Client: A phenylalanine on one of the target's helices stands out at this site, an aromatic ring among lysines and an arginine. The target is the UPF0102 protein CD630_12710, or possibly one domain of it, and the binder is a helical minibinder of 74 residues.

The target sequence: MNNKEKGDFGEKVAVNYLLSKGAKILEKNYRLKIGEIDIIAKMEDEIIFVEVKSRSNIKFGYPCESVSFKKRKKIIGVASYYIIKNNLNNTPIRFDVIEVYLLEKRINHIMNAF

The starting binder: MSKPKLTPEEKARRARSLFDYLRTLVKVNAEELSKIEKNYKKRGSFTAEEEKIIVDFPEEFAKYSNAIKEILEQ

A model of the two together, with the target as the first chain:
Amino acid sequence: MNNKEKGDFGEKVAVNYLLSKGAKILEKNYRLKIGEIDIIAKMEDEIIFVEVKSRSNIKFGYPCESVSFKKRKKIIGVASYYIIKNNLNNTPIRFDVIEVYLLEKRINHIMNAF
Amino acid sequence: MSKPKLTPEEKARRARSLFDYLRTLVKVNAEELSKIEKNYKKRGSFTAEEEKIIVDFPEEFAKYSNAIKEILEQ
């Protein structure tokens, strides 16, 4: 499975997870010239901007890589455009990371990751 | 009749997402500036990428802080 296929599968798993938690999926693969956001969801009264990280071979005890500064800046920039375009000034927002462990078929949802 | 002024609660609601965004922007840049400082102490200089980060942050901050200021001064 190449990196694109792992990413696509991980995103499907993350979407299903979010739906199971009562989230409404607003966008998938929201892309602008400046960057992209993997999932935009609404959970209760918050808009959640989600970065999905898929891991195929991480075993217990290995550290997970954080989202790089450059990637975080791109996500933040895209989120600001989304907020303005959709008139979401009154709505709380947060930035989450969902780690998908493909071999273990397990998720780690990191709320307010940045 | 003059226009009614916003209450503090109304100002907070109108500025909510911008404040959440600004707080996140500050957090992300502060972490990166700390890394830049550590590298600067070892090298004695900034890379071109580091210089861009240093220059861009005040502009980004000003954009969103000014938008919040406009709401809060209503």

Consultant: That ring is Phe69. From there the target's surface runs past Arg72, Lys73, Ile76 and Ile83 to a loop around Asn89, with Ile93, Phe95 and Phe114 alongside. The binder lays its first helix along this stretch, with its second beside it. All structures and outcomes here are computed predictions, not measurements.

Client: Is the interaction likely to be reinforced by changing the binder's proline 58 to alanine?

Consultant: Yes, likely reinforced, and this variant becomes the incumbent, the best design so far. Neither residue at this second-helix position keeps a target contact. Proline disrupts helices, so alanine may help indirectly by steadying the fold. Elsewhere, the target's Lys73 swaps its salt bridge from binder Glu60 to Asp56, and binder Lys35 no longer sits near the like-charged target Arg72. Binder Arg13 gains target Asn90, while binder Ser17 loses target Ile83.

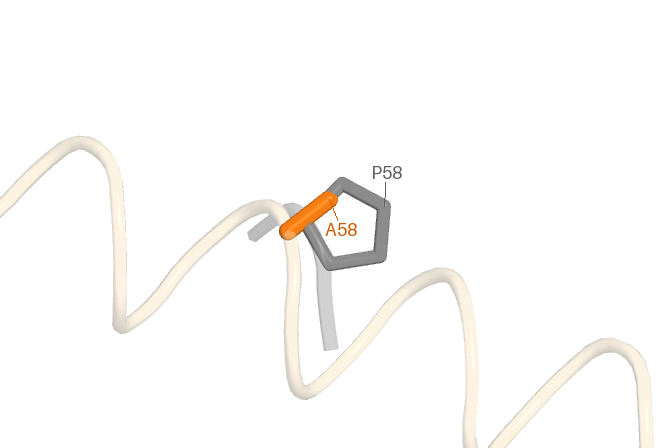
Proline 58 to alanine, with no target residue close enough to draw; close-ups show the old side chain in gray, the new one in orange and target residues in blue. These views use one predicted model apiece and draw its polar contacts as dashes; some don't hold up in repeat predictions, and the text doesn't count them.

Client: Does arginine 14 to glutamate, together with valine 28 to isoleucine, reduce binding?

Consultant: No, it is predicted to increase it, and both edits enter the incumbent. Binder position 14 only grazes the target's Asn89 loop either way. Val28 rests against the target's Phe69, Arg72 and Phe114, and the larger isoleucine also reaches Lys73 and Ile76. Binder Asn29 picks up Phe69, and Glu60 takes the salt bridge back from Asp56. Fuller packing is a plausible cause, though the edits come together and neither can claim the credit.

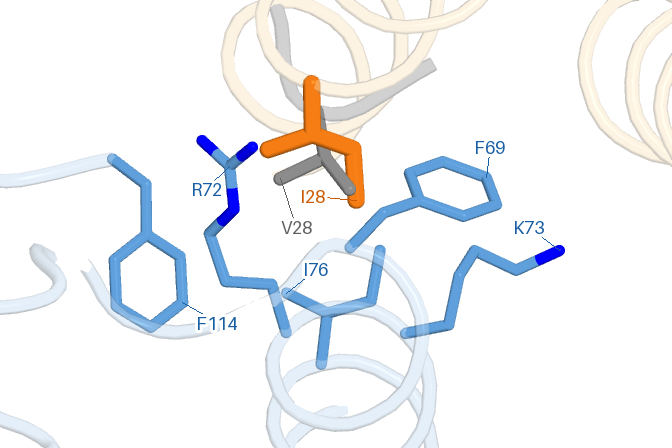
Valine 28 to isoleucine, with target Phe69, Arg72, Lys73, Ile76 and Phe114.

Client: What's the likely effect of threonine 24 to alanine?

Consultant: Likely a loss in binding, so the incumbent stays. In the middle of the binder's first helix, Thr24 touches the target's Phe95 and Phe114, whereas alanine reaches only Phe95. Binder Tyr21 shifts toward target Ala79 and Ile83, and both it and binder Leu25 let go of target Ile76. The smaller side chain seems to leave this hydrophobic patch underfilled.

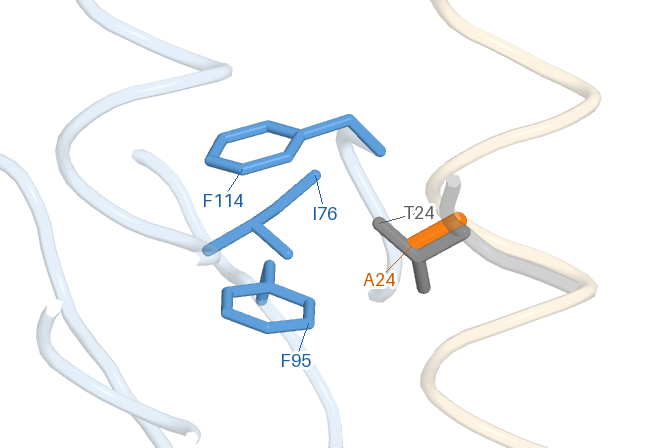
Threonine 24 to alanine, with target Ile76, Phe95 and Phe114.

Client: What happens to binding if we go with threonine 24 to valine and glutamate 32 to aspartate?

Consultant: Predicted binding gets much weaker, and the binder has no reliable placement. Valine resembles threonine in shape but lacks its hydroxyl, and aspartate may be too short to lie against the target's Phe69 as Glu32 does. Either edit could be responsible.

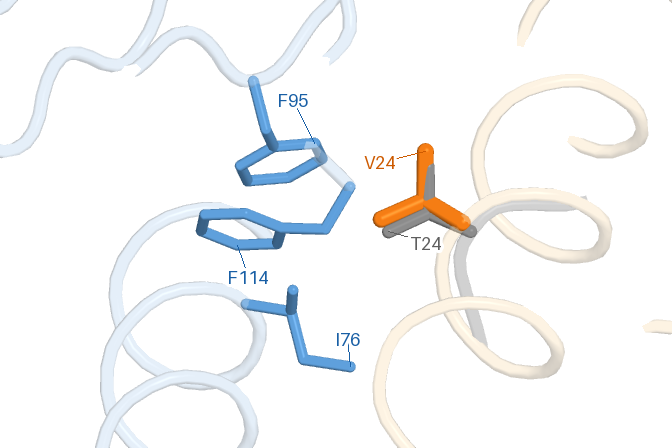
Threonine 24 to valine, laid onto the earlier design's pose, with target Ile76, Phe95 and Phe114.

Client: Is the interaction likely to be reinforced by aspartate 20 to valine with glutamate 31 to methionine?

Consultant: No, likely badly undermined, with no trustworthy complex to inspect. In the incumbent, Asp20 hydrogen-bonds to the backbone of the target's Ile93, and Glu31 forms a salt bridge with the target's Arg72. Hydrophobic side chains can do neither job, although the pairing hides which loss matters more.

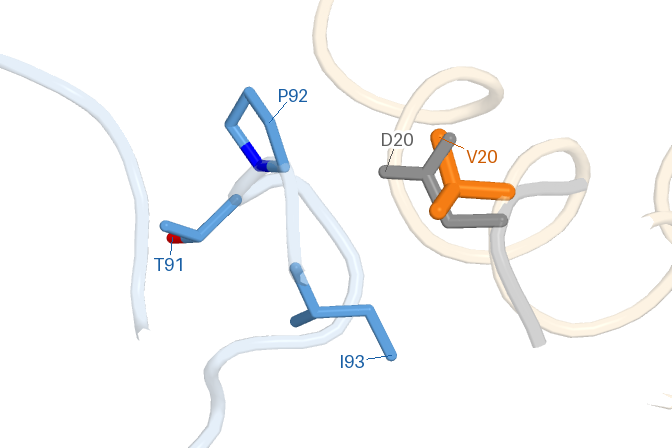
Aspartate 20 to valine, with target Thr91, Pro92 and Ile93.

Client: Does leucine 25 to valine, plus lysine 27 to phenylalanine, reduce binding?

Consultant: Yes, it sharply reduces predicted binding, and the docking becomes uncertain. The incumbent's Leu25 leans on target Ile76, while its Lys27 lies against target Phe114 and hydrogen-bonds to the backbone of Asn112. Valine has less reach, and a phenyl ring cannot donate that bond. One or both changes may be at fault.

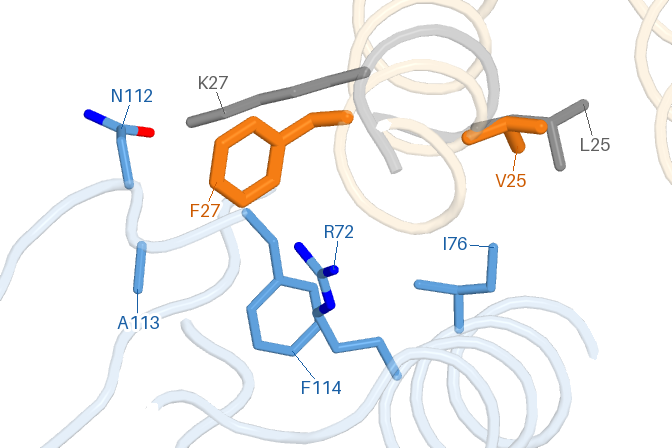
Lysine 27 to phenylalanine and leucine 25 to valine, laid onto the earlier design's pose, with target Arg72, Ile76, Asn112, Ala113 and Phe114.

Client: What's the likely effect of serine 17 to alanine?

Consultant: Likely a large loss in binding, with no dependable pose. Binder Ser17 nestles against the target's Asn89 and hydrogen-bonds to its backbone. Alanine removes only the hydroxyl, which suggests that this small polar group helps fasten the first helix to the loop.

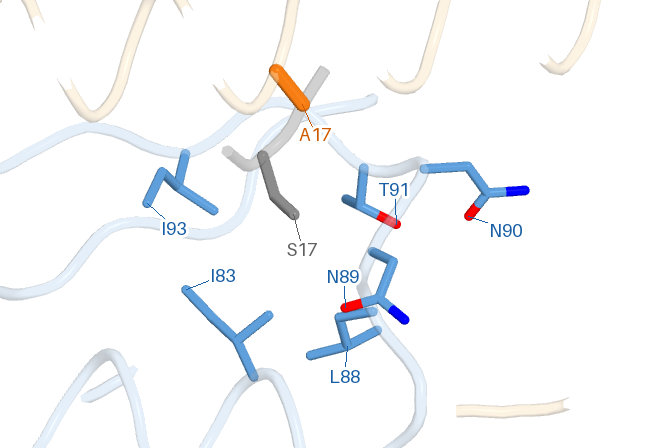
Serine 17 to alanine, laid onto the earlier design's pose, with target Ile83, Leu88, Asn89, Asn90, Thr91 and Ile93.

Client: What happens to binding if we go with isoleucine 28 to alanine?

Consultant: It is expected to get far weaker, and the binder finds no convincing position. Ile28 fills the space among the target's Phe69, Ile76, Phe114 and the long side chains of Arg72 and Lys73. A lone methyl group probably leaves much of it empty.

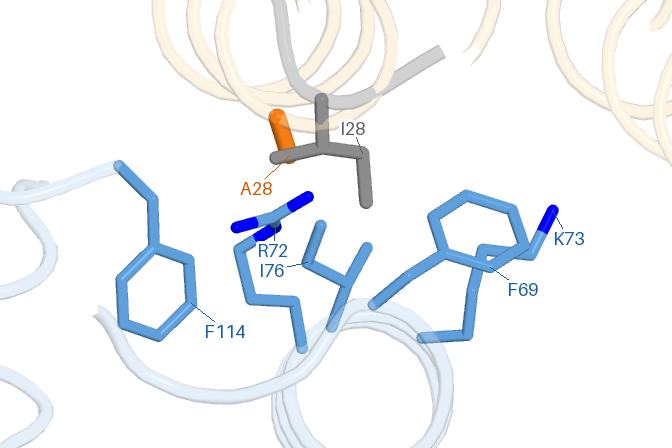
Isoleucine 28 to alanine, with target Phe69, Arg72, Lys73, Ile76 and Phe114.

Client: Is the interaction likely to be reinforced by aspartate 20 to arginine and asparagine 29 to tyrosine?

Consultant: No, likely severely undermined, and the arrangement of the complex is left in doubt. Arginine replaces the short hydrogen-bond acceptor beside the target's Ile93 with a long, positive donor. Tyrosine adds bulk where Asn29 meets the target's Phe69. Both could disturb the fit, and this variant cannot separate them.

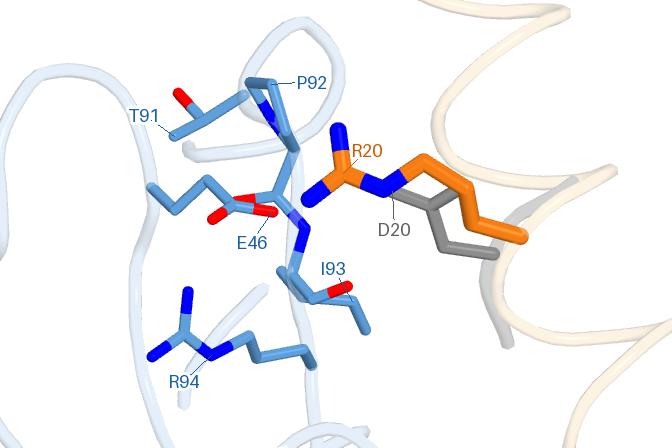
Aspartate 20 to arginine, laid onto the earlier design's pose, with target Glu46, Thr91, Pro92, Ile93 and Arg94.

Client: Does tyrosine 21 to leucine reduce binding?

Consultant: No, the prediction is that it increases it, making this the new incumbent. Tyr21 lies against the target's Ile76 and Ser80. Leucine keeps Ser80 and trades Ile76 for Ile83, Ile93 and Phe95, so a compact, branched hydrocarbon appears to fit this hydrophobic hollow better than a flat ring. Binder Thr24 takes up contact with Ile76 as Leu25 loses it, and binder Asp56 joins Glu60 in pairing with target Lys73.

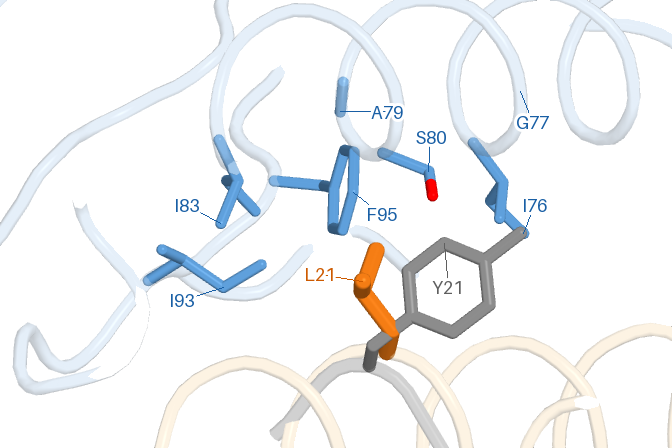
Tyrosine 21 to leucine, with target Ile76, Ser80, Ile83, Ile93 and Phe95 among the residues drawn.

Client: What's the likely effect of leucine 21 to glutamate?

Consultant: Likely a steep loss in binding against the new incumbent, with no credible docking. Glutamate would bring a charge among the target's Ile83, Ile93 and Phe95. Shedding its water there, with no opposite charge to meet, is probably costly.

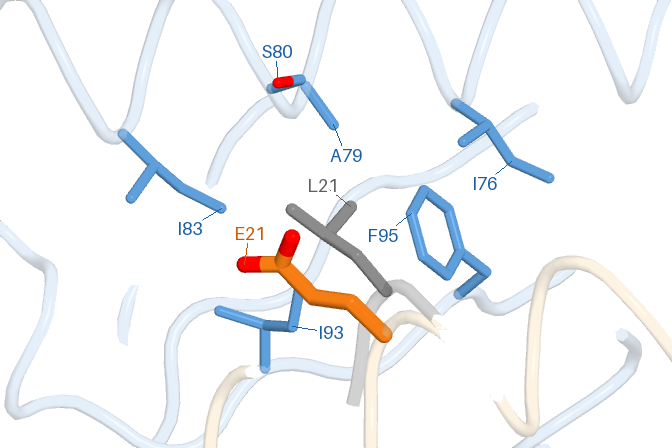
Leucine 21 to glutamate, laid onto the earlier design's pose, with target Ile76, Ala79, Ser80, Ile83, Ile93 and Phe95.

Client: What happens to binding if we go with leucine 18 to proline?

Consultant: Modelled binding gets much weaker, and the pose becomes unreliable. Binder Leu18 has no lasting target contact, so lost contacts don't explain it. Proline lacks the backbone hydrogen that a helix needs, and may distort the turn carrying Ser17, Asp20 and Leu21.

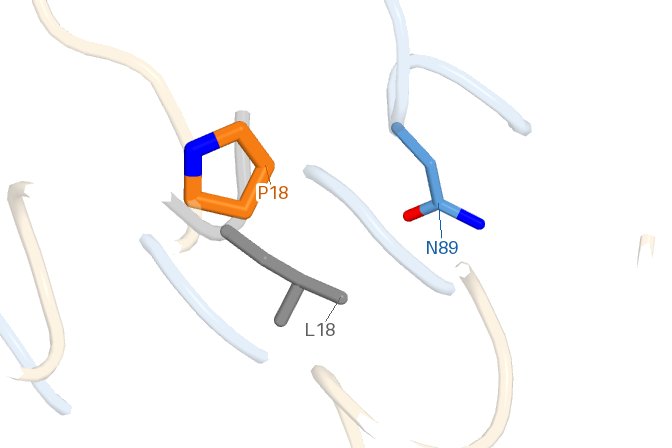
Leucine 18 to proline, with target Asn89.

Client: Is the interaction likely to be reinforced by aspartate 20 to glutamate?

Consultant: No, likely strongly undermined. Yet glutamate still touches the target's Ile93 and hydrogen-bonds to its backbone, so the contacts don't account for the drop. Perhaps the longer, more flexible side chain makes the same bond at greater cost. Keeping the charge is apparently not enough.

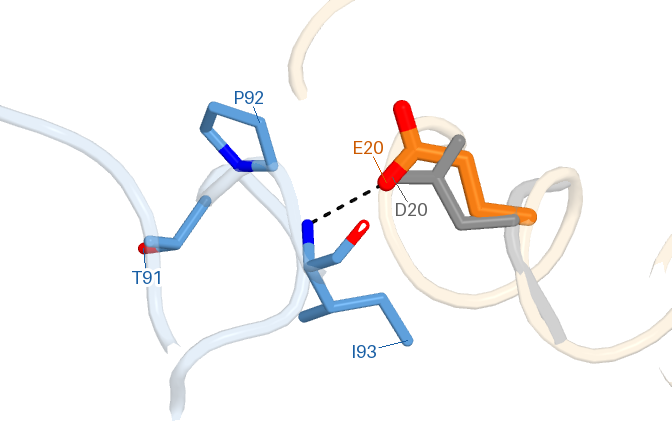
Aspartate 20 to glutamate, with target Thr91, Pro92 and Ile93.

Client: Does combining serine 17 to alanine with aspartate 20 to glutamate reduce binding?

Consultant: Yes, it greatly reduces computed binding, and no clear pose emerges. In this incumbent, Ser17 hydrogen-bonds to the target backbone at Leu88, Asn89 and Thr91, while Asp20 holds Ile93. Each edit is also unfavorable alone, and there is no sign that one compensates for the other.

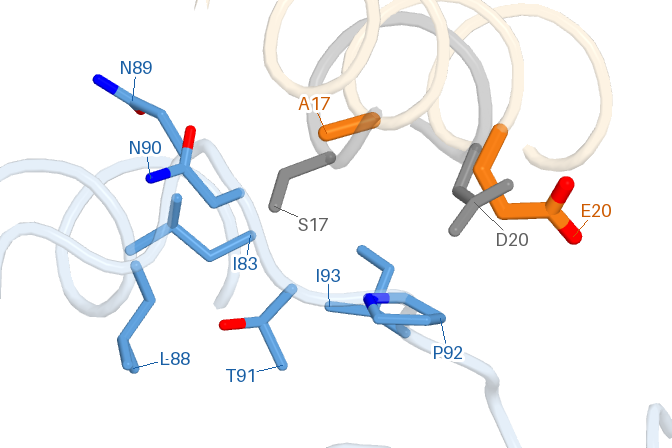
Serine 17 to alanine and aspartate 20 to glutamate, laid onto the earlier design's pose, with target Ile83 and Leu88 through Ile93.

Client: What's the likely effect of leucine 21 to asparagine?

Consultant: Likely a heavy loss in binding, with the binder's placement unresolved. Asparagine is close to leucine in size and uncharged, but its amide needs hydrogen-bond partners that the target's Ile83, Ile93 and Phe95 side chains cannot offer. Polarity even without charge seems to be a problem here.

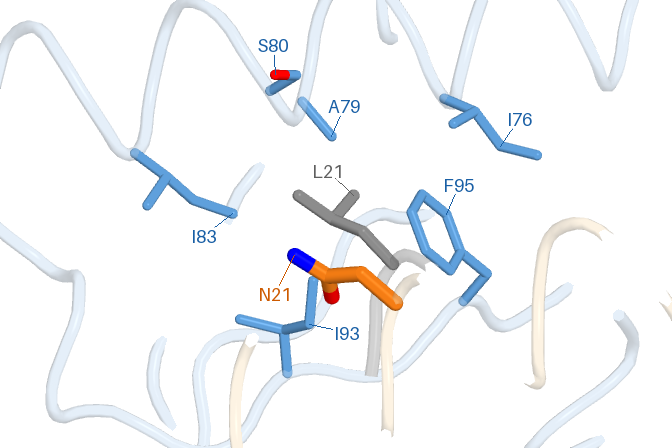
Leucine 21 to asparagine, laid onto the earlier design's pose, with target Ile76, Ala79, Ser80, Ile83, Ile93 and Phe95.

Client: What happens to binding if we go with leucine 21 to glycine?

Consultant: It is predicted to get far weaker, without a well-defined complex. Glycine offers no side chain to the hollow that Leu21 occupies, and it may loosen the helix too. Taken with glutamate and asparagine, this suggests the position needs hydrophobic bulk.

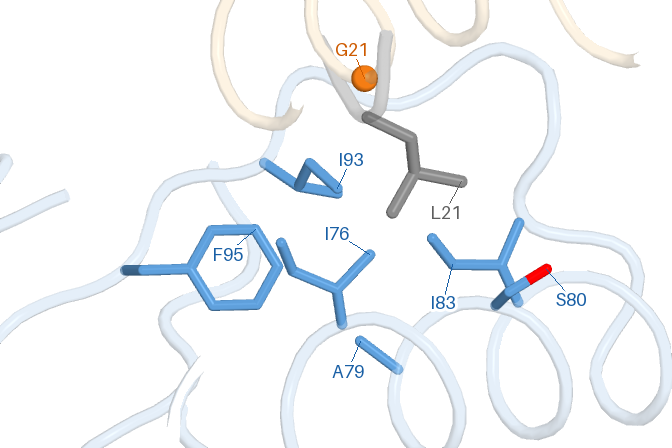
Leucine 21 to glycine, laid onto the earlier design's pose, with target Ile76, Ala79, Ser80, Ile83, Ile93 and Phe95.

Client: Is the interaction likely to be reinforced by serine 17 to asparagine?

Consultant: No, likely undermined by a wide margin. Like serine, asparagine touches the target's Ile83 and Asn89 and hydrogen-bonds to the backbone of Leu88 and Asn89. However, the bond to target Thr91 goes, as does the link between the binder's own backbone and that of Asn89. Binder Arg13 gains target Asn90, evidently without making up for it. Considering alanine as well, the loop seems to want a side chain both small and polar.

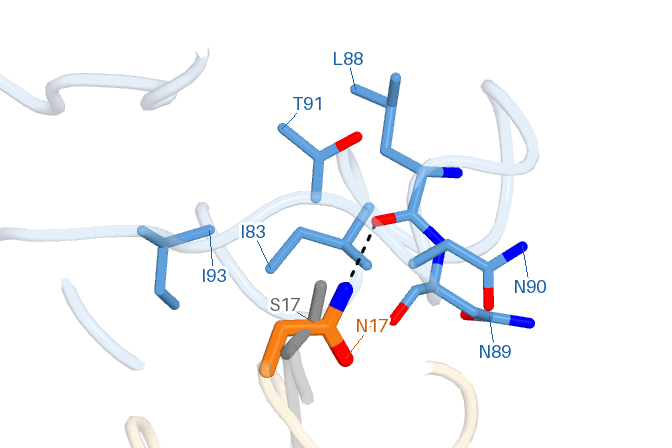
Serine 17 to asparagine, with target Ile83, Leu88, Asn89, Asn90, Thr91 and Ile93.

Client: Does glutamate 14 to asparagine reduce binding?

Consultant: No, predicted binding holds at about the same level, and the incumbent stays. Glu14 merely brushes the target's Asn89, while asparagine makes a hydrogen bond to it through the binder's backbone. At this exposed edge, such a bond may do little more than replace one with water.

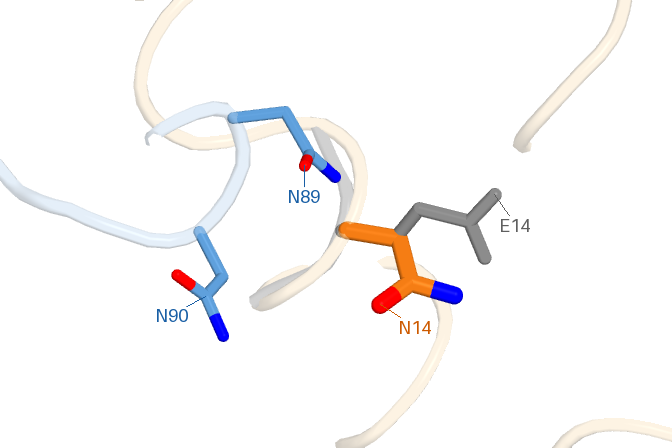
Glutamate 14 to asparagine, with target Asn89 and Asn90.

Client: What's the likely effect of glutamate 60 to valine with tyrosine 64 to phenylalanine?

Consultant: Likely a major loss in binding, with no secure pose. Both sit on the binder's second helix. Valine cannot keep Glu60's salt bridge to target Lys73, and phenylalanine removes the hydroxyl from Tyr64, which only skims target Ile76 and Ser80. The salt bridge is a reasonable suspect, but neither edit appears alone.

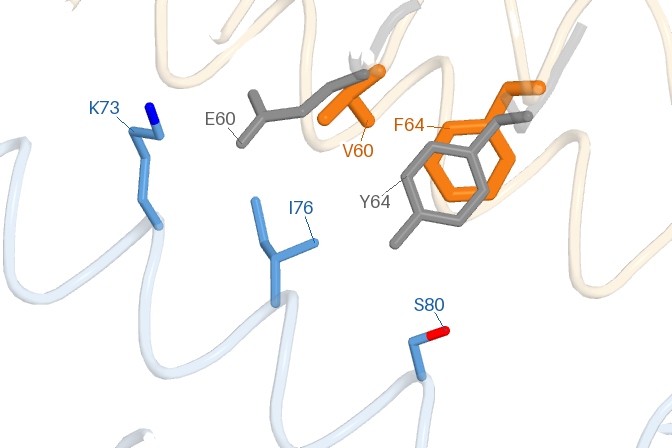
Tyrosine 64 to phenylalanine and glutamate 60 to valine, laid onto the earlier design's pose, with target Lys73, Ile76 and Ser80.

Client: Which design comes out best overall?

Consultant: The incumbent carrying proline 58 to alanine, arginine 14 to glutamate, valine 28 to isoleucine and tyrosine 21 to leucine. It is predicted to bind far better than the starting design, with a confidently modelled interface.

Its sequence: MSKPKLTPEEKAREARSLFDLLRTLVKINAEELSKIEKNYKKRGSFTAEEEKIIVDFAEEFAKYSNAIKEILEQ

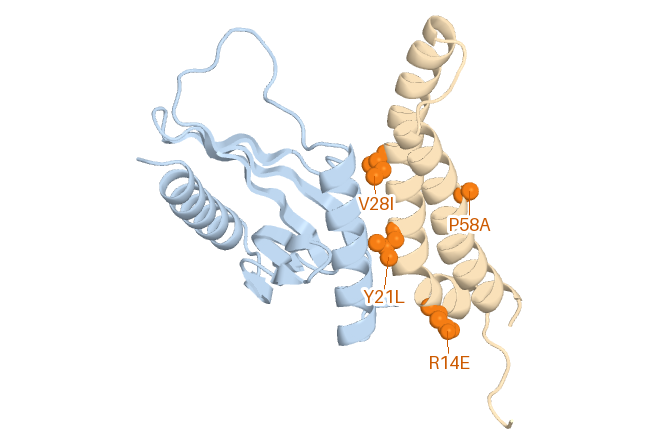
The whole final complex, with the target in pale blue, the binder in pale orange and the side chains that differ from the start as orange spheres.

Client: So what does this target want from a binder?

Consultant: The predictions favor a helix with precise polar contacts at one end and hydrophobic packing along the middle. Binder Ser17 and Asp20 grip the target backbone between Leu88 and Ile93, and even similar replacements fare poorly. Binder position 21 favors leucine against target Ile83, Ile93 and Phe95. Position 24 does better with threonine than alanine, and position 28 wants a substantial hydrophobic side chain, such as isoleucine, among target Phe69, Ile76 and Phe114.

Around that core, the favored design pairs binder Glu31 with target Arg72, and binder Asp56 and Glu60 with target Lys73, though no variant isolates those salt bridges. Binder position 14 looks tolerant. The predictions argue against proline within either helix, charged or amide side chains at 21, shrinking the side chains at 21, 24 or 28, and enlarging those at 17 or 20.